A lysine on a helix near the C terminus marks the site examined here, on a nucleotidyltransferase domain-containing protein from Candidatus Accumulibacter. The binder is a 120-residue nanobody (VHH). All structures and effects of edits are computed, and none is measured by experiment.

Target sequence: MFGHEQSRWDELLQVLRDTFQTNKDIHAAWYYGSVARGEDEPHSDLDIAVIAPDGRVDETVESVRQALREVEDRLYLSCSVVGLSPSDVARLSGGDDWWQNMARDAKILKGVGPEPYAAKLIRQSTKT

Starting binder sequence: QVQLQESGGGLVQAGGSLRLSCAASGSISNIWAMDWDRQAPGKQRELVATILIGDYTIYADSVKGRFTISRDNAKNTVYLQMNSLKPEDTAVYYCNADVWADGGEPEEYWGQGTQVTVSS

Predicted complex (target, then binder):
Amino acid sequence: MFGHEQSRWDELLQVLRDTFQTNKDIHAAWYYGSVARGEDEPHSDLDIAVIAPDGRVDETVESVRQALREVEDRLYLSCSVVGLSPSDVARLSGGDDWWQNMARDAKILKGVGPEPYAAKLIRQSTKT
Amino acid sequence: QVQLQESGGGLVQAGGSLRLSCAASGSISNIWAMDWDRQAPGKQRELVATILIGDYTIYADSVKGRFTISRDNAKNTVYLQMNSLKPEDTAVYYCNADVWADGGEPEEYWGQGTQVTVSS
């Protein structure tokens, strides 16, 4: 039943939004890739990017993975979580292929989308 | 809709200091960044400093080490402490708030500006 598969993705996305809403270290979060494009297959991962402060990225990613463990097991779904800092975003948005592909597909889980976020940083970003 | 009120501008001698304030009110729960911009006569508006949700800060090269942006979360107020002021810092300083809503594009709101004049 096609509606059942879509319902599982919708439930996972809602858990993610709720999880991210209460975590003040997450500045922004996006999902991208095949699920975001509507091209997912039964074994597809949900690709997720989370933006956290410089120096807290690994800790934040681990917290997200712990919060997702139950829902991933229950729904038989898998998330791929990439953590970035504002410094990473400023660097990658300057022409990195992975960033360009991610930003093209991205849908918002928390905050603003990748291009407005990066634009704010690039305006402020200076050579140090 | 967000309302921004700047204060703290004025006339100061070169080498002096000023502190600008920007109080945000209205529908402020979705503010994700607040900025100070400035515009000198005959020049384009330029970004001076930004503070993001989570208190990450960024500065223009021309003000690094002299200016400090900070926030009082309880009052929804941002500050710009300006030290070692130079005549080239003379401008109208504007507060800006970036607001987002789920499913929408980010929106910007601007204050009316406050004049800073640095005499040599």
């Amino acid at each position: 039943m096609f509606g059942h598969e879509q319902s599982r993705w919708d439930e996972l996305l809602q858990v993610l939004r709720d999880t991210f809403q209460t975590n003040k270290d997450i500045h922004a979060a996006w999902y991208y890739g095949s699920v975001a494009r509507g091209e997912d297959e039964p074994h597809s991962d949900l690709d997720i990017a989370v933006i956290a402060p410089d120096g807290r990225v690994d800790e934040t990613v681990e917290s997200v993975r712990q919060a997702l463990r139950e829902v991933e097991d229950r729904l038989y779904l898998s998330c791929s979580v990439v953590g970035l800092s504002p410094s990473d975003v400023a660097r990658l948005s300057g022409g990195d292929d992975w960033w360009q592909n991610m930003a093209r597909d991205a849908k918002i889980l928390k905050g603003v989308g990748p291009e407005p976020y990066a634009a704010k940083l690039i305006r402020q970003s200076t050579k140090t | 809709q967000v309302q921004l009120q700047e204060s703290g501008g004025g006339l100061v001698q070169a080498g002096g200091s000023l502190r600008l304030s920007c109080a945000a009110s209205g529908s402020i729960s979705n503010i994700w960044a607040m900025d100070w911009d400035r515009q000198a006569p005959g020049k384009q508006r330029e970004l001076v400093a930004t503070i993001l949700i989570g208190d990450y800060t960024i500065y223009a090269d021309s003000v690094k080490g002299r200016f400090t942006i900070s926030r009082d979360n309880a009052k929804n107020t941002v500050y710009l402490q300006m030290n070692s002021l130079k005549p080239e810092d003379t401008a109208v300083y504007y507060c800006n708030a970036d607001v987002w809503a789920d499913g929408g594009e980010p929106e910007e709101y601007w204050g009316q500006g406050t004049q800073v004049t640095v005499s040599s």

Residues are numbered sequentially along each chain, not by an antibody scheme. In the starting model, the lysine, target K120, forms salt bridges with binder D35 and D98 and touches binder W32 and T50. Binder W32 also lies against target V112 and Y117. In CDR2, L52 meets target Y117, I53 meets target H27, Y56 spans target H27 and P86, and I58 rests on target L121. In CDR3, W100 and P106 contact target V112 and P116, respectively, while framework L47 contacts target R123. Each mutant is made from, and compared with, the best design so far, called the parent sequence.

## Mutant 1

L52->M + Y56->F + Y59->F seems, in the prediction, to diminish affinity. In the parent sequence, L52 contacts target Y117, Y56 contacts target H27 and P86, and Y59 has no stable partner on the target. The mutant cannot be placed reliably, so its contacts are unknown. A more flexible side chain at position 52 or the loss of either tyrosine hydroxyl could contribute.

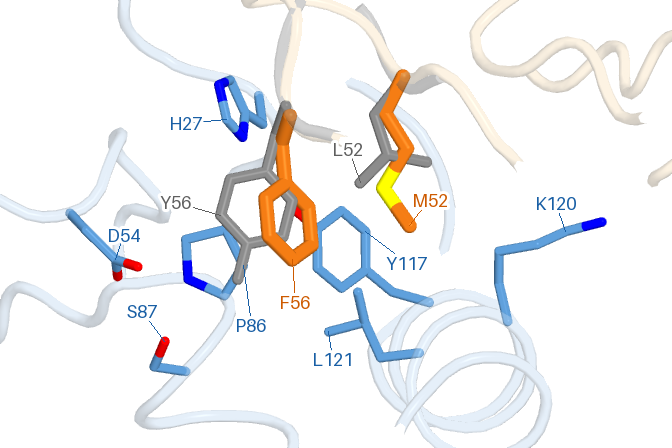
Y56->F and L52->M are overlaid on the earlier pose near target H27, P86, Y117 and L121, with old side chains gray, new ones orange and target residues blue. Dashes in these pictures mark polar contacts in a single prediction; the description keeps to bonds found in a majority of the models.

## Mutant 2

Judged against the parent sequence, G54->S + Y56->L + E108->L confers greatly diminished predicted binding. Binder G54 only grazes target H27 and E108 makes no lasting contact, whereas Y56 lies against target H27 and P86. No dependable pose emerges for the mutant. Removal of the aromatic ring is a plausible cause, although replacing glycine may also restrict the CDR2 backbone.

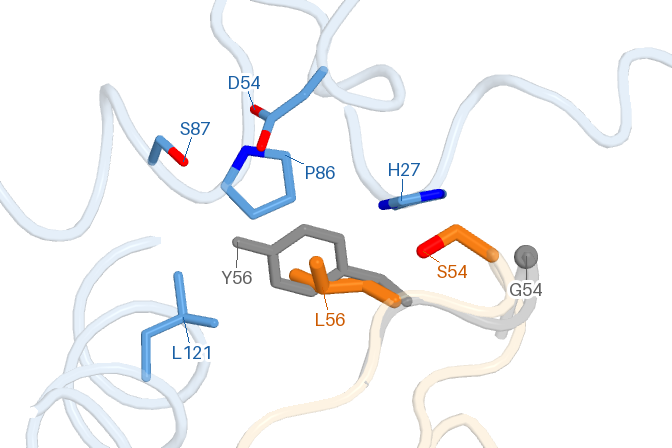
Y56->L and G54->S are superimposed on the earlier pose beside target H27, D54, P86, S87 and L121.

## Mutant 3

Adding I28->T to the binder is expected to make binding tighter. Neither isoleucine nor threonine at this CDR1 position contacts the target consistently. Elsewhere, binder A33 gains contact with target K120, and binder L52 with target L121, which suggests an indirect effect on how the loops settle against the helix. The edit is carried into the parent sequence.

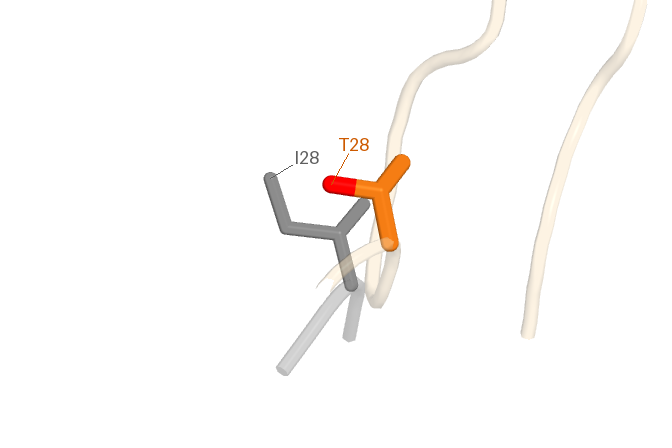
I28->T is shown with no target residue near enough to be drawn.

## Mutant 4

Relative to the parent sequence, D98->F makes the modelled interaction much weaker. Binder D98 forms a salt bridge with target K120, and the mutant has no reliable pose. Phenylalanine offers the lysine's ammonium group neither a countercharge nor an oxygen to hydrogen-bond with, and its ring may crowd the site.

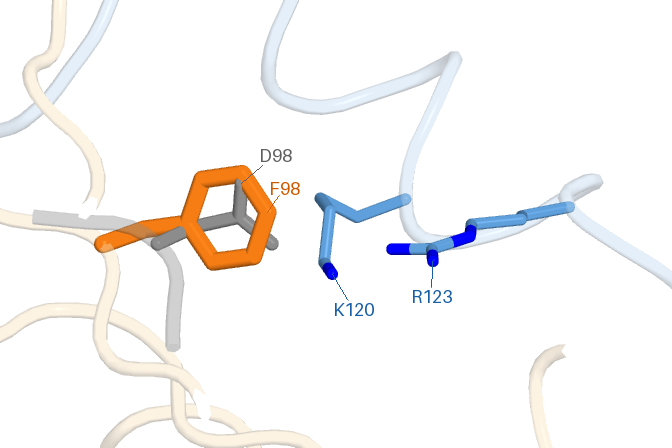
D98->F is shown with target K120 and R123.

## Mutant 5

Bearing I53->S + Y56->F + I58->Y, the binder is predicted to bind less strongly. The pose changes, and S53 replaces isoleucine's packing on target H27 with hydrogen bonding, partly through the backbone. Y56, which in the current parent sequence rests on target P86 and L121, gives way to a phenylalanine against target D25, I26, H27, A52 and P53. Y58 keeps the contact with target L121 and adds P86 and A90.

Binder L52 exchanges target L121 for H27, while target K120 gains packing from binder D35 and a hydrogen bond from binder N96. The new contacts apparently fail to compensate for the disturbed CDR2 arrangement, and no single edit can be held responsible.

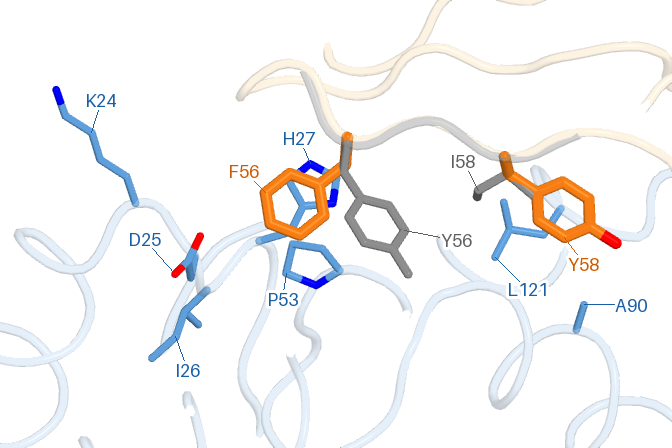
Y56->F and I58->Y are shown near target D25, I26, H27, P53, A90 and L121, with the old binder overlaid on the new pose.

## Mutant 6

D35->Y + Y56->V + Y59->L appears to diminish computed affinity sharply. The edits remove the carboxylate that pairs with target K120 and the ring that covers target P86 and L121; binder Y59 has no regular contact to lose. Either loss could account for the result, but the mutant yields no trustworthy pose in which to examine them.

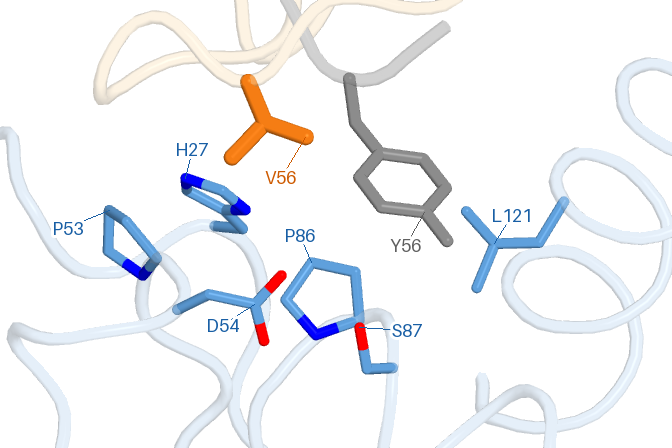
Y56->V is shown among target H27, P53, D54, P86, S87 and L121.

## Mutant 7

Compared with the parent sequence, Y56->L confers far poorer predicted binding. The tyrosine lies on target P86 and L121, and with leucine in its place the binder cannot be positioned with confidence. This single edit suggests that hydrophobicity alone is insufficient here. Aromatic rings often stack favorably on proline, and a shorter, branched side chain has no equivalent flat face.

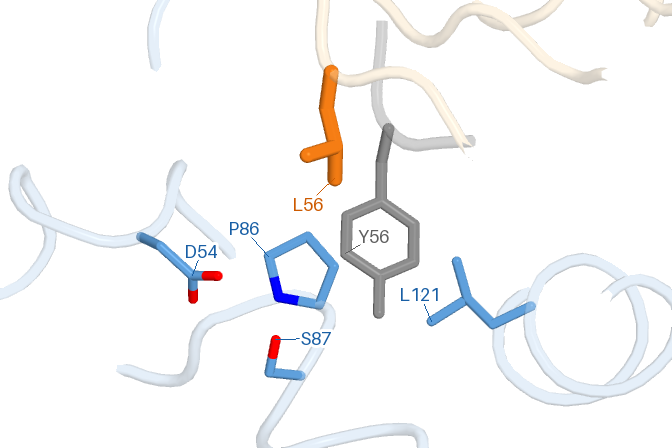
Y56->L is shown beside target D54, P86, S87 and L121.

## Mutant 8

Introducing L52->F is expected to make binding much weaker. Phenylalanine touches the same target residues as leucine, namely Y117, K120 and L121, but the binder moves. Binder A33 loses target K120, and binder Y56 leaves target L121 and gains H27. The larger, rigid ring probably fits against the helix only by displacing its neighbors.

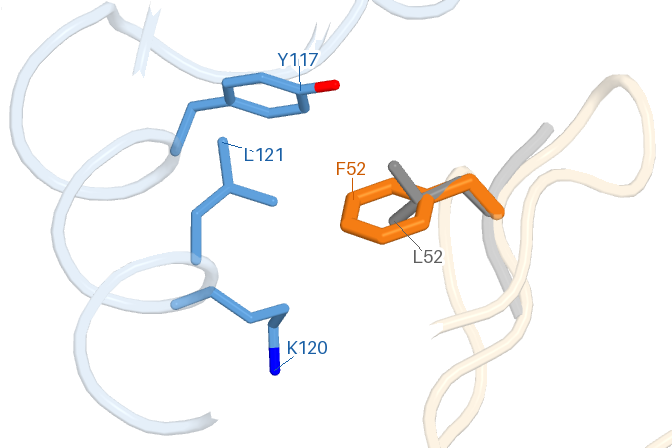
L52->F is shown against target Y117, K120 and L121, with the old binder superimposed on the new pose.

## Mutant 9

Relative to the parent sequence, G104->S makes the computed interaction neither appreciably stronger nor weaker. Neither residue at this CDR3 position holds a contact with the target, consistent with there being room for a small polar side chain. The parent sequence keeps G104.

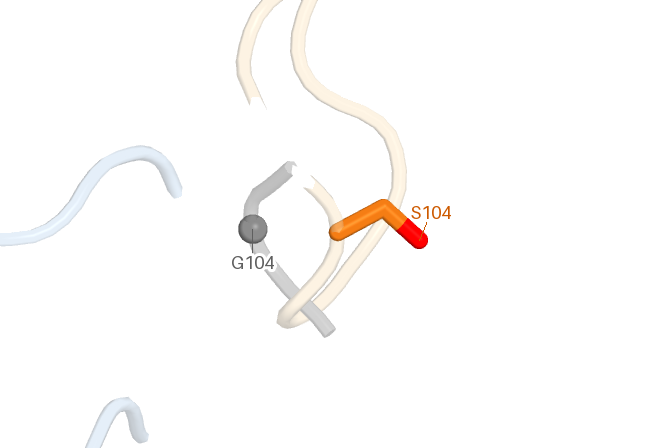
G104->S is shown with the old binder overlaid on the new pose and no target residue close enough to draw.

## Mutant 10

With W100->Y, the binder is predicted to bind the target more strongly. In the current parent sequence, W100 contacts target G111, whereas tyrosine reaches both G111 and V112. The smaller ring may sit more snugly along this target loop, where glycine leaves the backbone accessible. The edit joins I28->T in the parent sequence.

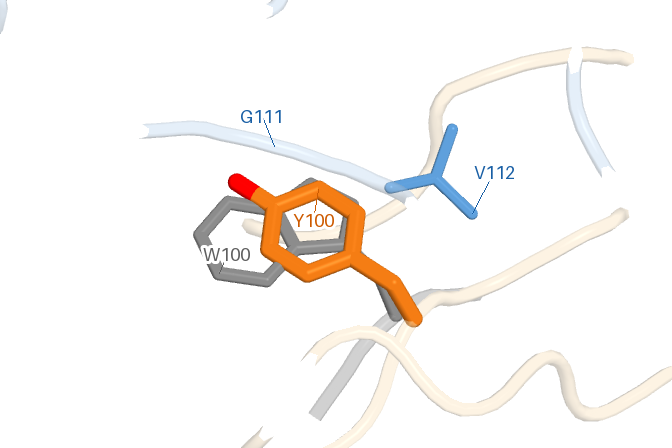
W100->Y is shown beside target G111 and V112.

## Mutant 11

D35->W + L52->P + D98->I seems to reduce modelled affinity severely. In the parent sequence, D35 now forms salt bridges with target K120 and R123, D98 pairs with target K120, and L52 rests on target Y117 and L121. No credible pose is found for the mutant. Stripping the lysine of its acidic partners is probably costly, and proline may also distort CDR2, although these effects cannot be separated.

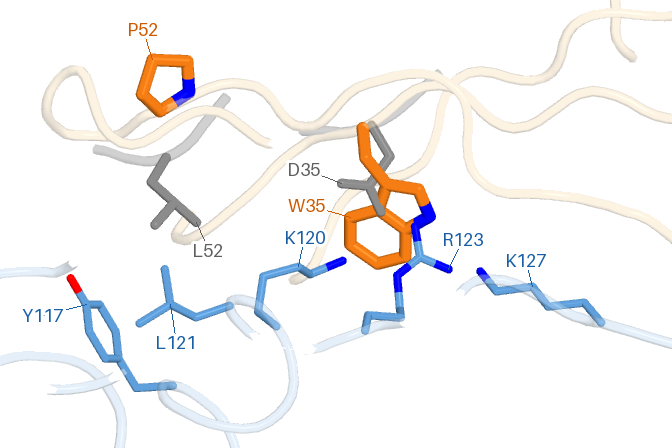
L52->P and D35->W are overlaid on the earlier pose near target Y117, K120, L121, R123 and K127.

## Mutant 12

Judged against the parent sequence, Y56->Q confers greatly reduced binding in the prediction. The ring that contacts target P86 and L121 is replaced by a flexible polar side chain, and the binder's placement becomes uncertain. Together with Y56->L, this points to a need for tyrosine's shape, which neither an aliphatic group nor an amide reproduces.

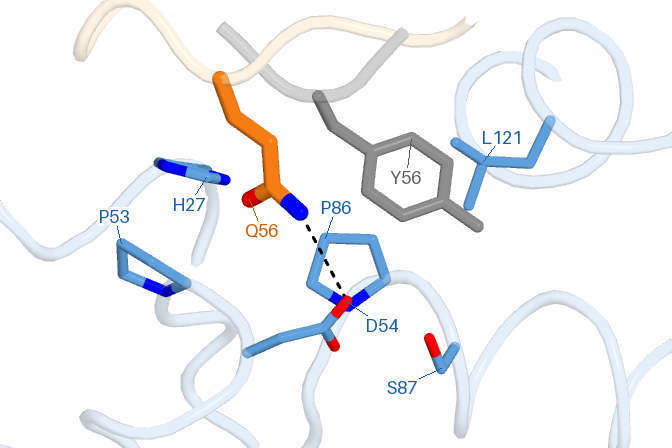
Y56->Q is shown with target H27, P53, D54, P86, S87 and L121.

## Mutant 13

Adding D35->M should make predicted binding far weaker. Methionine still lies against target K120, but the salt bridges to target K120 and R123 disappear and the pose is altered. Because position 35 changes alone here, the result supports the inference that its negative charge matters and that nonpolar contact is a poor substitute.

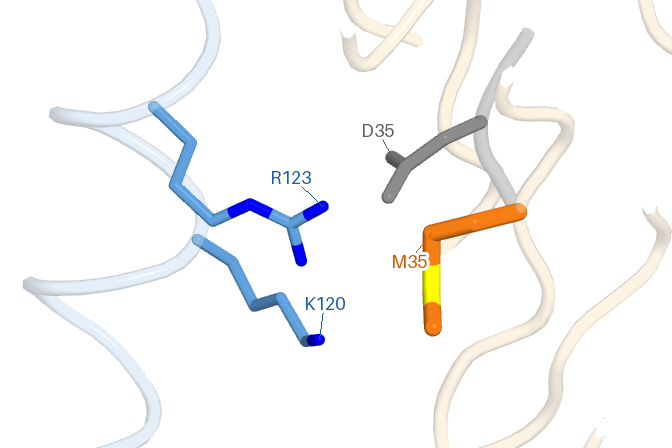
D35->M is shown next to target K120 and R123.

## Mutant 14

Relative to the parent sequence, G54->N + N96->Q + G104->M makes the modelled interaction much weaker. The original residues make only glancing contact: G54 with target H27, N96 with target K120, and G104 with target I108, G111, V112 and G113. These contacts do not explain so large a loss, and the mutant has no dependable pose. Each edit adds bulk at the interface, so crowding is possible.

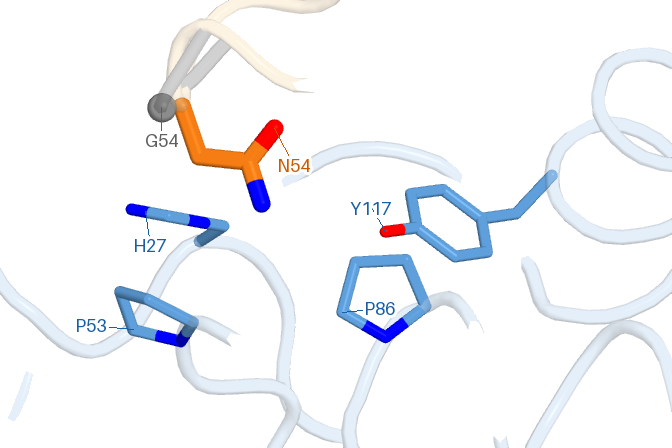
G54->N is superimposed on the earlier pose near target H27, P53, P86 and Y117.

## Mutant 15

Bearing T50->H, the binder is expected to bind far less strongly. Both threonine and histidine contact target K120, and binder L52 gains contact with that lysine too, so the contacts offer no clear explanation. The larger imidazole may fit poorly beside the charge pairs around K120.

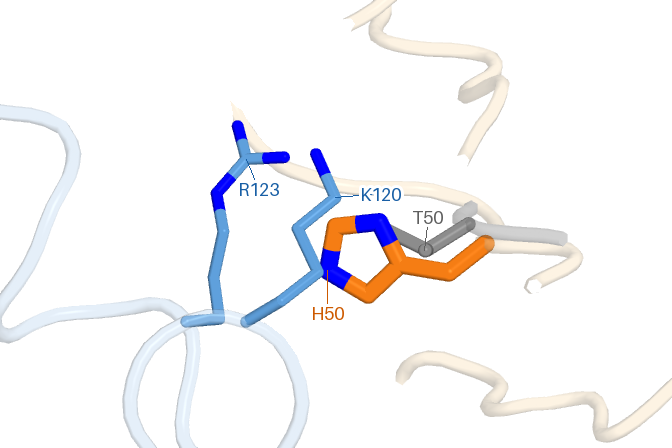
T50->H is shown with target K120 and R123.

## Mutant 16

M34->V + D98->S + P106->V seems to enhance computed affinity. Binder position 34 has no persistent target contact before or after. S98 replaces the salt bridge to target K120 with a hydrogen bond, and V106 preserves proline's contact with target P116. Target K120 also gains packing from binder L52 and loses it from binder T50.

No edit can be credited individually, but a charge at position 98 is evidently dispensable in this combination, perhaps because serine still supplies a small polar partner. All three edits enter the parent sequence.

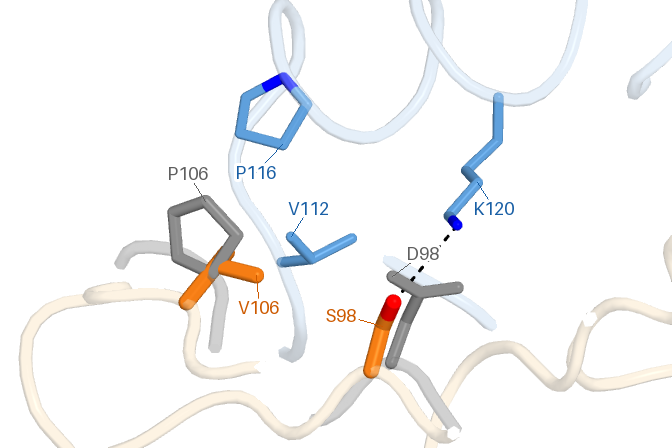
P106->V and D98->S are shown with target V112, P116 and K120.

## Mutant 17

Compared with the parent sequence, S98->W confers much poorer predicted binding. The hydrogen bond to target K120 gives way to packing, and binder L52 loses its contact with the lysine. As with D98->F, the likely difficulty is a bulky aromatic group in a space suited to a small, oxygen-bearing side chain.

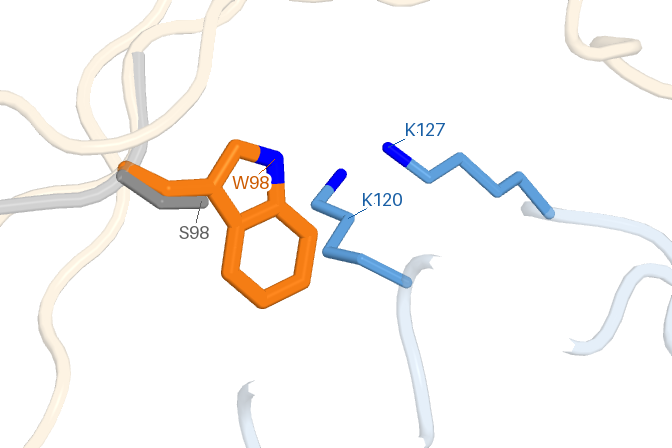
S98->W is shown near target K120 and K127.

## Mutant 18

Adding A101->S + D102->E + E107->S is expected to leave binding essentially unchanged. None of these CDR3 positions engages the target steadily in either design, which probably explains their tolerance. The edits are not retained.

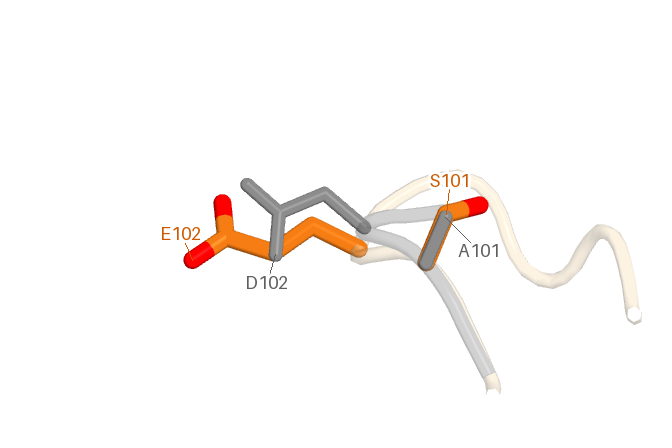
A101->S and D102->E are shown with no target residue within drawing range.

## Final design

The best design carries I28->T + M34->V + D98->S + W100->Y + P106->V. It is predicted to bind far better than the starting sequence, and its interface is modelled with confidence.

Final binder sequence: QVQLQESGGGLVQAGGSLRLSCAASGSTSNIWAVDWDRQAPGKQRELVATILIGDYTIYADSVKGRFTISRDNAKNTVYLQMNSLKPEDTAVYYCNASVYADGGEVEEYWGQGTQVTVSS

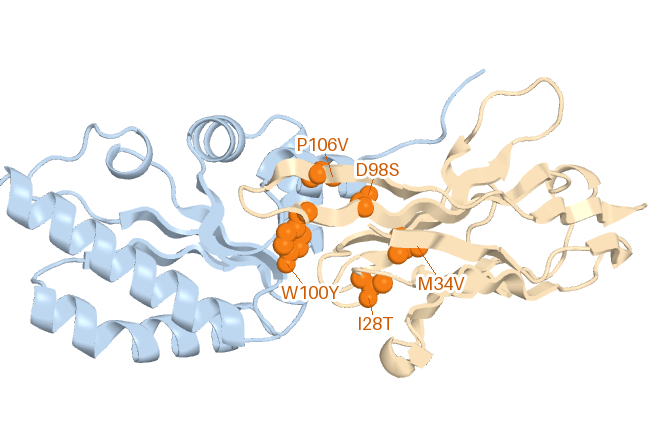
The final complex is shown with the target pale blue, the binder pale orange and the side chains that differ from the start as orange spheres.

## What the predictions favor

The predictions favor a binder that surrounds target K120 with compact polar groups and close packing. Binder position 35 is best left as aspartate, pairing with target K120 and R123, and position 98 suits a small hydrogen-bond acceptor such as serine or aspartate. Leucine at binder position 52 fits against target Y117, K120 and L121. Around this center, tyrosine is favored at position 56, over target P86 and L121, and at position 100, along target G111 and V112. Valine or proline at position 106 covers target P116.

The final model also places binder W32 across target V112, P116, Y117 and K120, and binder A33 on K120. In the framework, D37 forms a salt bridge with target R123, L47 lies against the same arginine, and Q44 touches target T128. Binder I53 and I58 meet target H27 and L121, respectively. None of these positions is varied alone, so their preferences remain open.

The predictions disfavor removing the charge at position 35, replacing Y56 with a nonaromatic residue, and placing bulky rings at positions 50, 52 or 98, even where contact with the lysine survives. Modest edits at CDR3 positions without steady target contact appear to be tolerated, and an edit outside the interface, such as threonine at position 28, can improve predicted binding.